Engineer: The target is a bacterial PqqD family protein: MTPHDTLELSDDGFLFDHRRGASYVLNPTGVLLLKWMNQGLSQADVIHRMVETWAIDAQRASRDLAGFVQRLDNQRLLGGREN

The starting antibody Fv, numbered sequentially along each chain, is: VH: QVQLVQSGAEVKKPGSSVKVSCKASGGSINNYIISWVRQAPGQGLEWMGWILPIYGKANYAQKFQGRVIITADESSNTAYMELNSLKSEDTAVYYCAKMPIRSSGFIVKLRGLHLDIWGQGTMVTVSS VL: DIVLTQTPLSLPVSLGDQASISCRSSQSLVDSKGNNYLHWYLQKPGQSPKLLIYKASNRASGVPDRFSGSGSGTDFTLKISRVEAEDLGVYFCSQMFKSLVLTFGAGTKLELK

Backbone model:
């Protein structure tokens, strides 16, 4: 669950994949999730931060994170051999 | 089913500004990217910028950076393009056009987008 | 920026002719899945542009089958099997492949001889 190391995220939510030359826009939630994943946090740690940041329950945070990770995987934005 | 209707023709003096509107019907502008393209008389198409209204994000062609402001108003379902410090070479027909997106709620991919529906165009004439 | 070069800039035809218009890209427009992100628009006299072909070969809704697009990578072609009067106008190719920047070819004017 690690974003690809060729990704460049701007503070205003533009994401560039230098490997493929592809561009994306993230919403504010997506920006924070990607930043936390880039810090190498475990899934549990990211869920904990989501609960604290947005005052949502852990089950909701888990579903939203899984959805975000799936969207990154569909775009082949996850790094290494780990999925 | 989606239609884009633009505001009427304008005549402007050099140094002034123009704000062109682009009202969508048949769907929410939050479901699209709205792009602005102009065409000087007898010339080709020139991209100016786009806005992703649902995220409030705009991107501008380098040529227009600092002179163009693209905005959207969800309540009126309308996008706007404002061009400042007008010059005679800004005389053109200005079009809005929508780009279909596959939104996910977190991320929108910008690769390979096309302009499927265009507004009727707004003639802006800049003369002294 | 990706430069699109259209040839010819003017294409005189008689009605019923086959017409062929070329668009060449300064960089490849094909992705790892084989999709080609080159699009074609027709601007009839006095009208706004309308989408004709997207992703190199897919006809937009309502576009007659006499229009076909082909090509891959850097070289793309739009063909009209039998030109009709309603086909006259200016044809533009465009792309927004790897960047946030949309570019157009200079246009090809399809006109009667």

Analyst: All structures and outcomes here are computed predictions about the interface, untested by experiment.

Engineer: The first step pairs heavy-chain V108->Y with light-chain K98->Y. V108 forms a backbone hydrogen bond with target V25, and K98 rests against target G21. What happens?

Analyst: The predicted effect is strongly negative. No reliable pose emerges, so there are no new contacts to interpret, and neither tyrosine can be blamed alone.

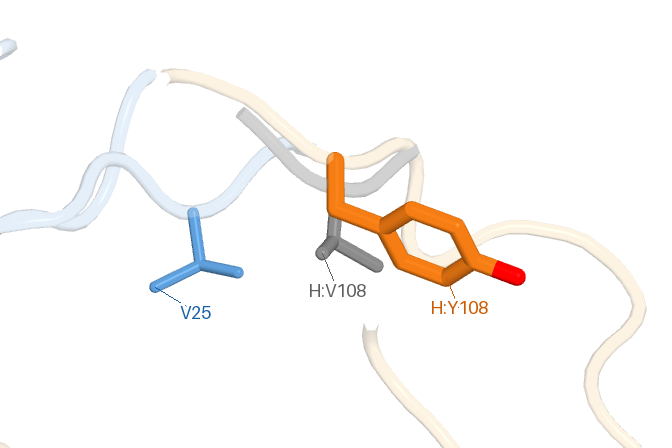
Heavy-chain V108->Y beside target V25, with the old side chain gray, the new one orange and the target blue. The close-ups each come from a single predicted structure, whose polar contacts are dashed; only those that persist from model to model count as bonds in the text.

Engineer: What about heavy-chain L110->F? The leucine touches target S23, Y24 and V25, pairing backbones with S23.

Analyst: It is predicted to be deleterious. Phenylalanine keeps all those contacts, so they don't explain the loss; its ring may simply fit this strand less comfortably.

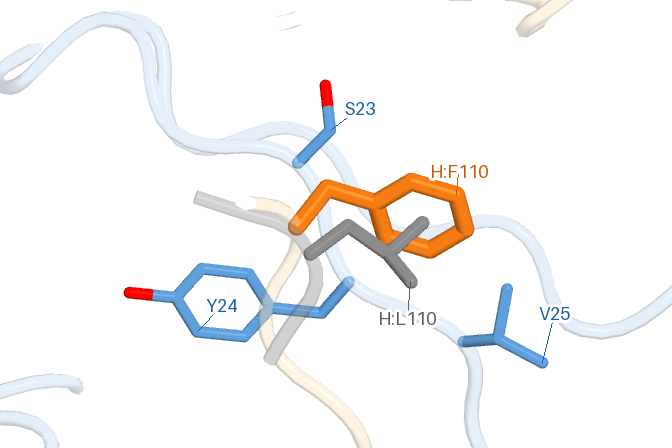
Heavy-chain L110->F with target S23, Y24 and V25.

Engineer: Heavy-chain L52, in CDR-H2, lies against target V25. How does L52->S fare?

Analyst: It is predicted to be strongly deleterious, and the binder cannot be placed with confidence. A small polar serine probably cannot replace leucine's hydrophobic cover over the valine.

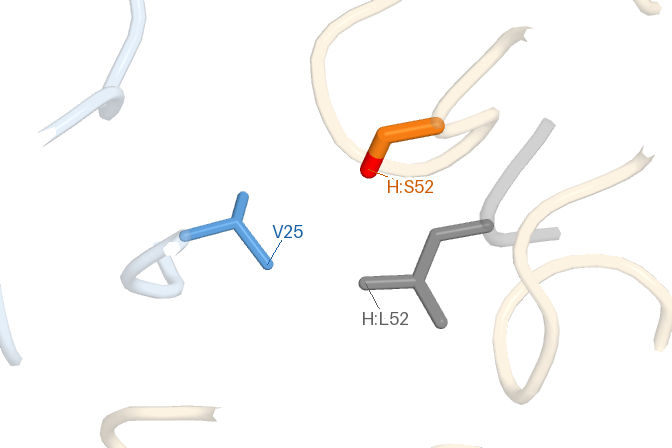
Heavy-chain L52->S with target V25.

Engineer: Next come heavy-chain Y55->R and I107->V. Y55 contacts target V25, L26 and N27, while I107 contacts target Y24 and L26.

Analyst: The pair has a large negative predicted effect and leaves the pose uncertain. Adding charge beside hydrophobic residues could hurt, as could shortening the isoleucine.

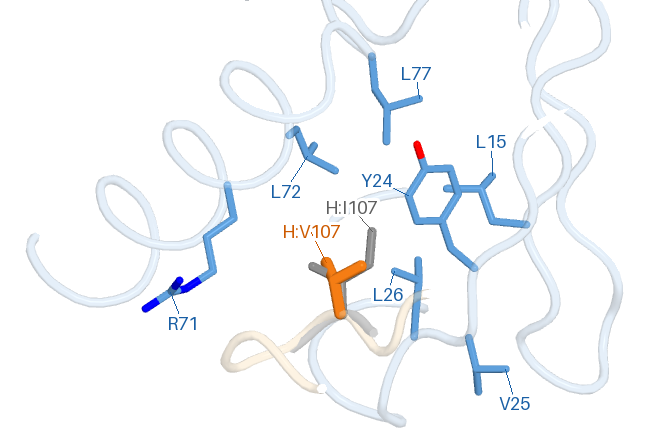
Heavy-chain I107->V among target residues including Y24, L26 and R71.

Engineer: And heavy-chain L52->A, again replacing the leucine on target V25?

Analyst: The predicted effect is negative, though milder than serine's. Alanine makes no lasting target contact. Both results suggest that this position needs a nonpolar side chain long enough to reach the valine.

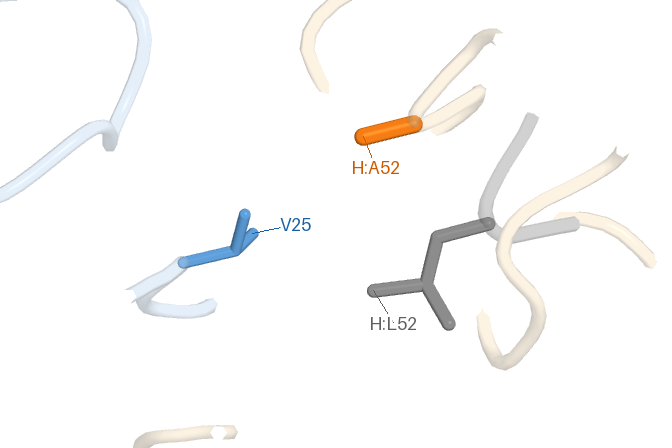
Heavy-chain L52->A with target V25.

Engineer: This step combines heavy-chain R102->L, G105->I and K109->E with light-chain V101->R. G105's backbone hydrogen-bonds to target N27, K109 touches target Y24, and the others lack stable contacts.

Analyst: The set is predicted to be deleterious. Heavy-chain L102 grazes target V25, I105 trades the hydrogen bond for contact with target R71, and E109 stays on target Y24. Heavy-chain K57 also loses its hydrogen bond to target D12. Those lost bonds may matter, but no substitution is isolated.

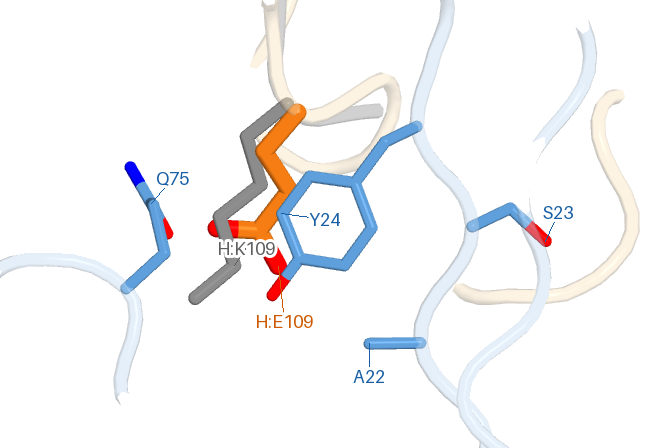
Heavy-chain K109->E with target A22, S23, Y24 and Q75.

Engineer: What of heavy-chain Y55->T with light-chain S32->L? Y55 covers target V25 through N27, and S32 has no regular partner.

Analyst: The prediction is strongly negative. The pose shifts, and light-chain L32 meets target T6, H18 and R19, pairing backbones with H18, while heavy-chain T55 loses hold of the target. The missing aromatic ring may outweigh the added contacts.

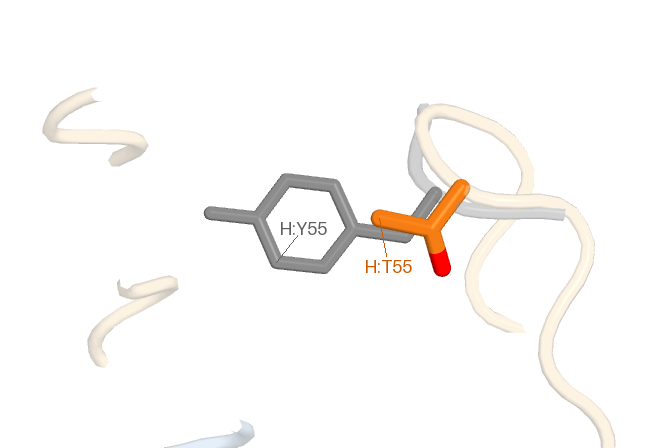
Heavy-chain Y55->T, with the old binder laid onto the new pose.

Engineer: Now heavy-chain G105->P, at the CDR-H3 glycine whose backbone bonds to target N27?

Analyst: It is predicted to be beneficial and becomes the running best. Proline leans on target R71, and the pose shifts, bringing light-chain D31, S32 and K33 to target F16, H18 and R19, respectively. Proline may stiffen the loop in a useful shape, which isoleucine, despite also reaching R71, would do less well.

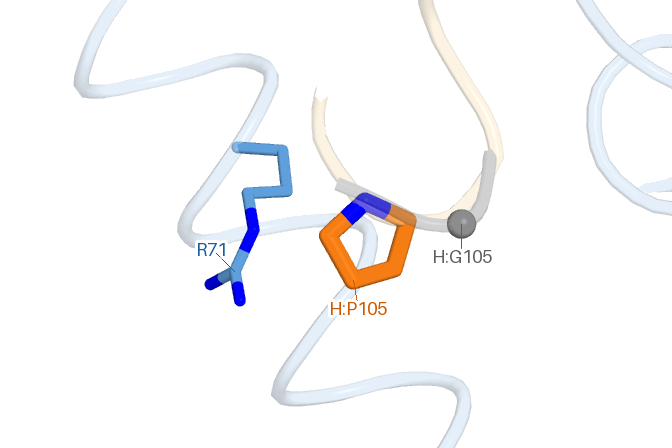
Heavy-chain G105->P with target R71.

Engineer: Onto that go heavy-chain I107->D and light-chain Y37->D, K98->E and L100->W. I107 sits on target Y24 and L26, Y37 engages target F16 and G21, K98 salt-bridges target E8 and touches H18, and L100 meets target F14.

Analyst: Together they are predicted to be strongly deleterious, with no dependable pose. Burying aspartate among hydrophobic residues and reversing a salt-bridge charge are both plausible causes.

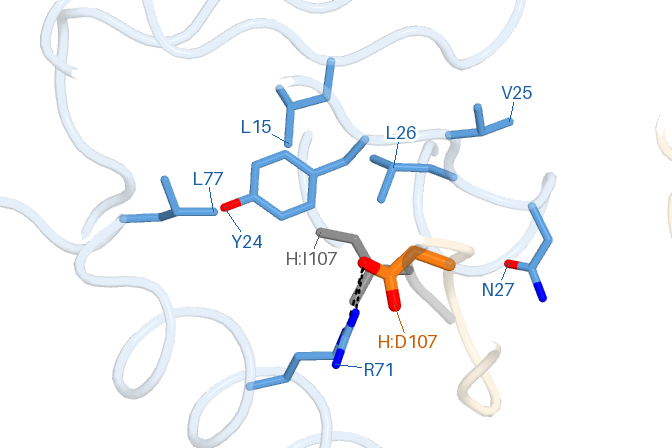
Heavy-chain I107->D among target residues including Y24, L26 and R71.

Engineer: In the running best, heavy-chain Y55 rests on target N27. What does Y55->F do?

Analyst: It is predicted to be neutral and is not kept. Phenylalanine covers target V25, L26 and N27, suggesting that the ring suffices and the hydroxyl is dispensable.

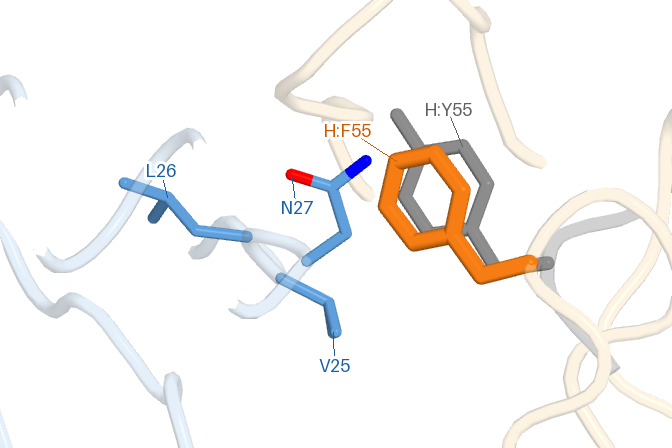
Heavy-chain Y55->F with target V25, L26 and N27.

Engineer: How about heavy-chain N59->Q and I107->V? N59 only brushes target D12, and I107 lies on target Y24 and L26.

Analyst: The predicted effect is negative. Q59 finds no steady partner, V107 keeps both of its own, and light-chain K98 loses its salt bridge to target E8. Valine may fill the space less completely, though it has not appeared alone.

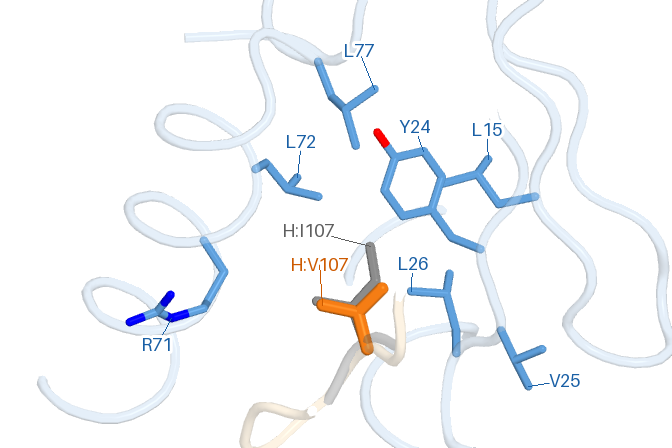
Heavy-chain I107->V among target residues including Y24, L26 and L72.

Engineer: Next are heavy-chain R102->D and K109->Y. R102 has no stable contact, while K109 lies against target Y24.

Analyst: The predicted effect is positive, and both join the running best. D102 forms a salt bridge with target R71, and Y109 spans target Y24 and Q75. Complementary charge and broader aromatic packing could each contribute.

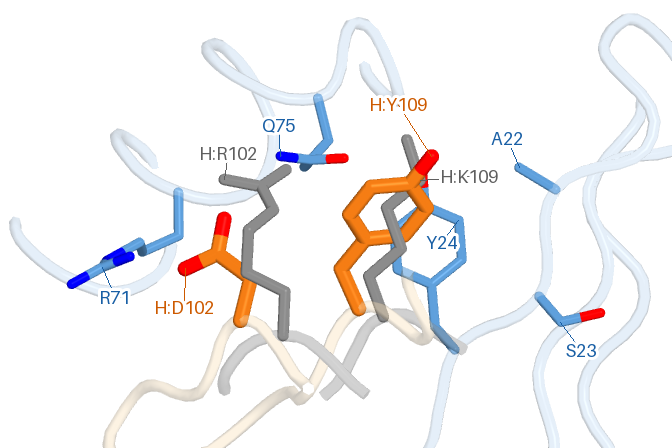
Heavy-chain K109->Y and R102->D with target residues including Y24, R71 and Q75.

Engineer: Then come heavy-chain F106->L, V108->M and Y109->W with light-chain S32->D. F106 contacts target T29, L33, D64 and F68, and Y109 target Y24 and Q75. F106, V108 and S32 hydrogen-bond to the target backbone at N27, V25 and R19, respectively.

Analyst: This is predicted to be strongly deleterious. L106 retains only target T29 and F68, and M108 just skims target V25. W109 keeps its partners, and D32 salt-bridges target R20. Losing two backbone bonds along CDR-H3 probably costs more than that bridge returns.

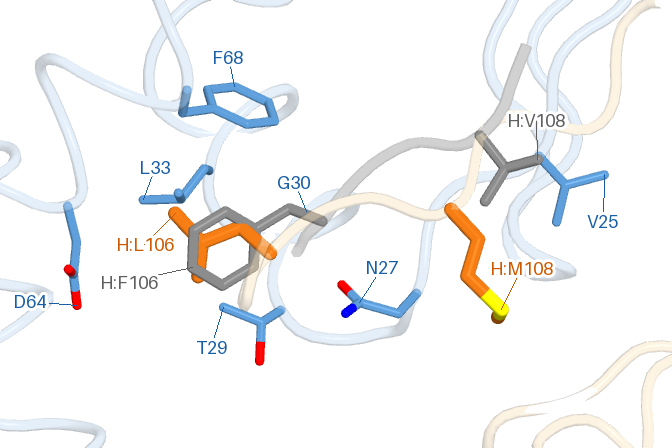
Heavy-chain F106->L and V108->M with target residues including V25, N27, T29 and F68.

Engineer: What about heavy-chain F106->A with V108->Y? These residues pair backbones with target N27 and V25, and F106 also reaches the target's helices.

Analyst: A large negative effect is predicted, and no convincing pose forms. Alanine would remove the ring's packing, but V108->Y also appears in the first step's loss, so either could be responsible.

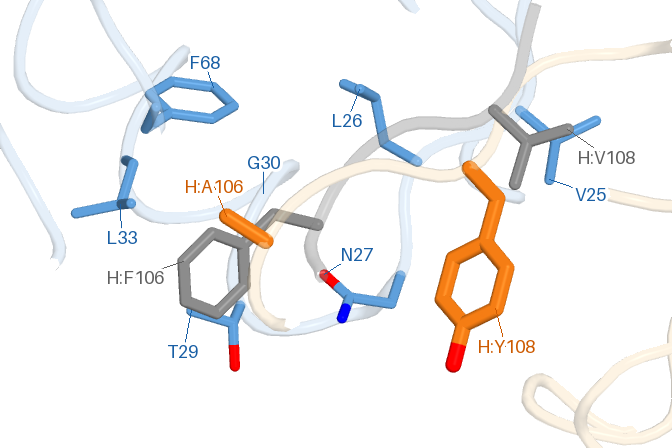
Heavy-chain F106->A and V108->Y with target residues including V25, N27, L33 and F68.

Engineer: And heavy-chain Y109->T with L110->V? Y109 covers target Y24 and Q75; L110 touches target S23 and V25, pairing backbones with S23.

Analyst: The predicted effect is strongly negative. Both keep their partners, and T109 even hydrogen-bonds to target Q75, so local contacts explain little. Elsewhere, heavy-chain W50, S104 and I107 lose target F14, R71 and F68, respectively. The shorter, branched side chains may change how the binder sits.

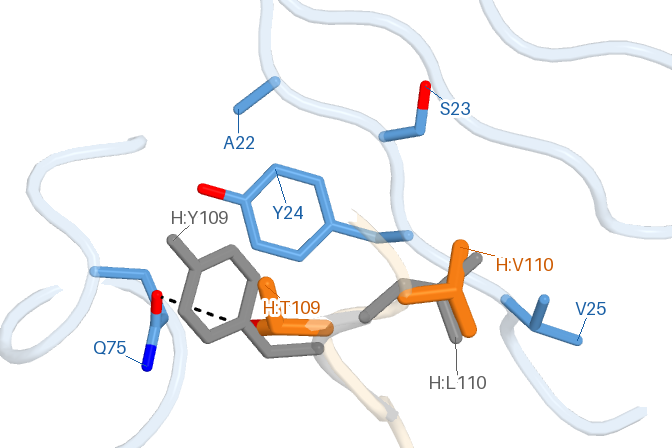
Heavy-chain L110->V and Y109->T with target residues including S23, Y24, V25 and Q75.

Engineer: This step combines heavy-chain Y55->F and P100->E with light-chain L100->F and L102->I. Y55 now touches target V25, L26 and N27, light-chain L100 touches target F14, and the others have no lasting contacts.

Analyst: The combination is predicted to be beneficial and is carried forward. Light-chain F100 contacts target F14 and S23, heavy-chain F55 keeps its partners, and the other two still lack steady contacts. With Y55->F neutral earlier, aromatic packing on target F14 is a plausible reason, though indirect effects remain possible.

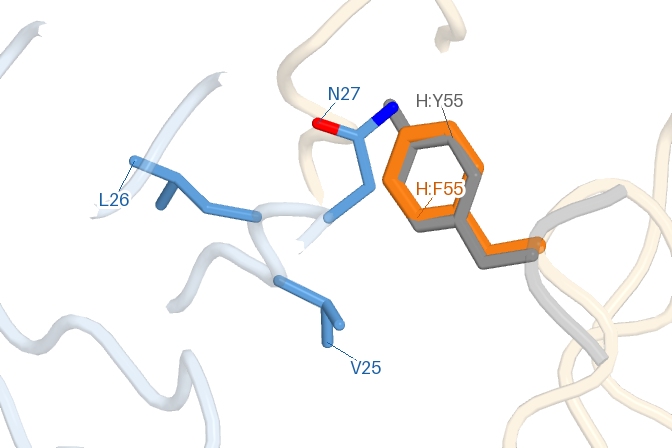
Heavy-chain Y55->F with target V25, L26 and N27.

Engineer: Which design is best overall?

Analyst: It carries heavy-chain Y55->F, P100->E, R102->D, G105->P and K109->Y, plus light-chain L100->F and L102->I. Its interface is confidently modelled and predicted to be far better than the starting one: VH: QVQLVQSGAEVKKPGSSVKVSCKASGGSINNYIISWVRQAPGQGLEWMGWILPIFGKANYAQKFQGRVIITADESSNTAYMELNSLKSEDTAVYYCAKMEIDSSPFIVYLRGLHLDIWGQGTMVTVSS VL: DIVLTQTPLSLPVSLGDQASISCRSSQSLVDSKGNNYLHWYLQKPGQSPKLLIYKASNRASGVPDRFSGSGSGTDFTLKISRVEAEDLGVYFCSQMFKSFVITFGAGTKLELK

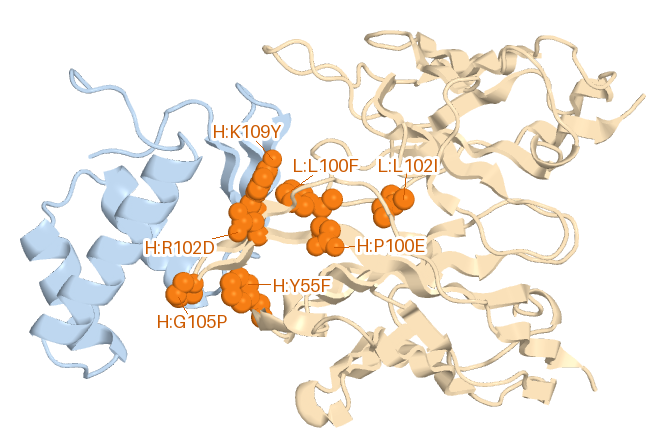
The final complex, with the target pale blue, the binder pale orange and side chains that differ from the start as orange spheres.

Engineer: What does this target want from a binder?

Analyst: The predictions favor a CDR-H3 whose backbone pairs with the target's, joining heavy-chain 106, 108 and 110 to target N27, V25 and S23. Single substitutions support heavy-chain proline at 105, leucine at 110, leucine at 52 over target V25, and either tyrosine or phenylalanine at 55.

Combined steps suggest, less firmly, keeping heavy-chain F106 and I107 against the hydrophobic surface around target L26 and F68, with valine at heavy-chain 108. They also point to an acid at heavy-chain 102 for target R71, tyrosine at heavy-chain 109 for target Y24 and Q75, and phenylalanine at light-chain 100 for target F14.

The predictions disfavor shrinking or charging the hydrophobic anchors, enlarging heavy-chain 110 and probably 108, and gaining peripheral contacts at the expense of the central backbone pairing.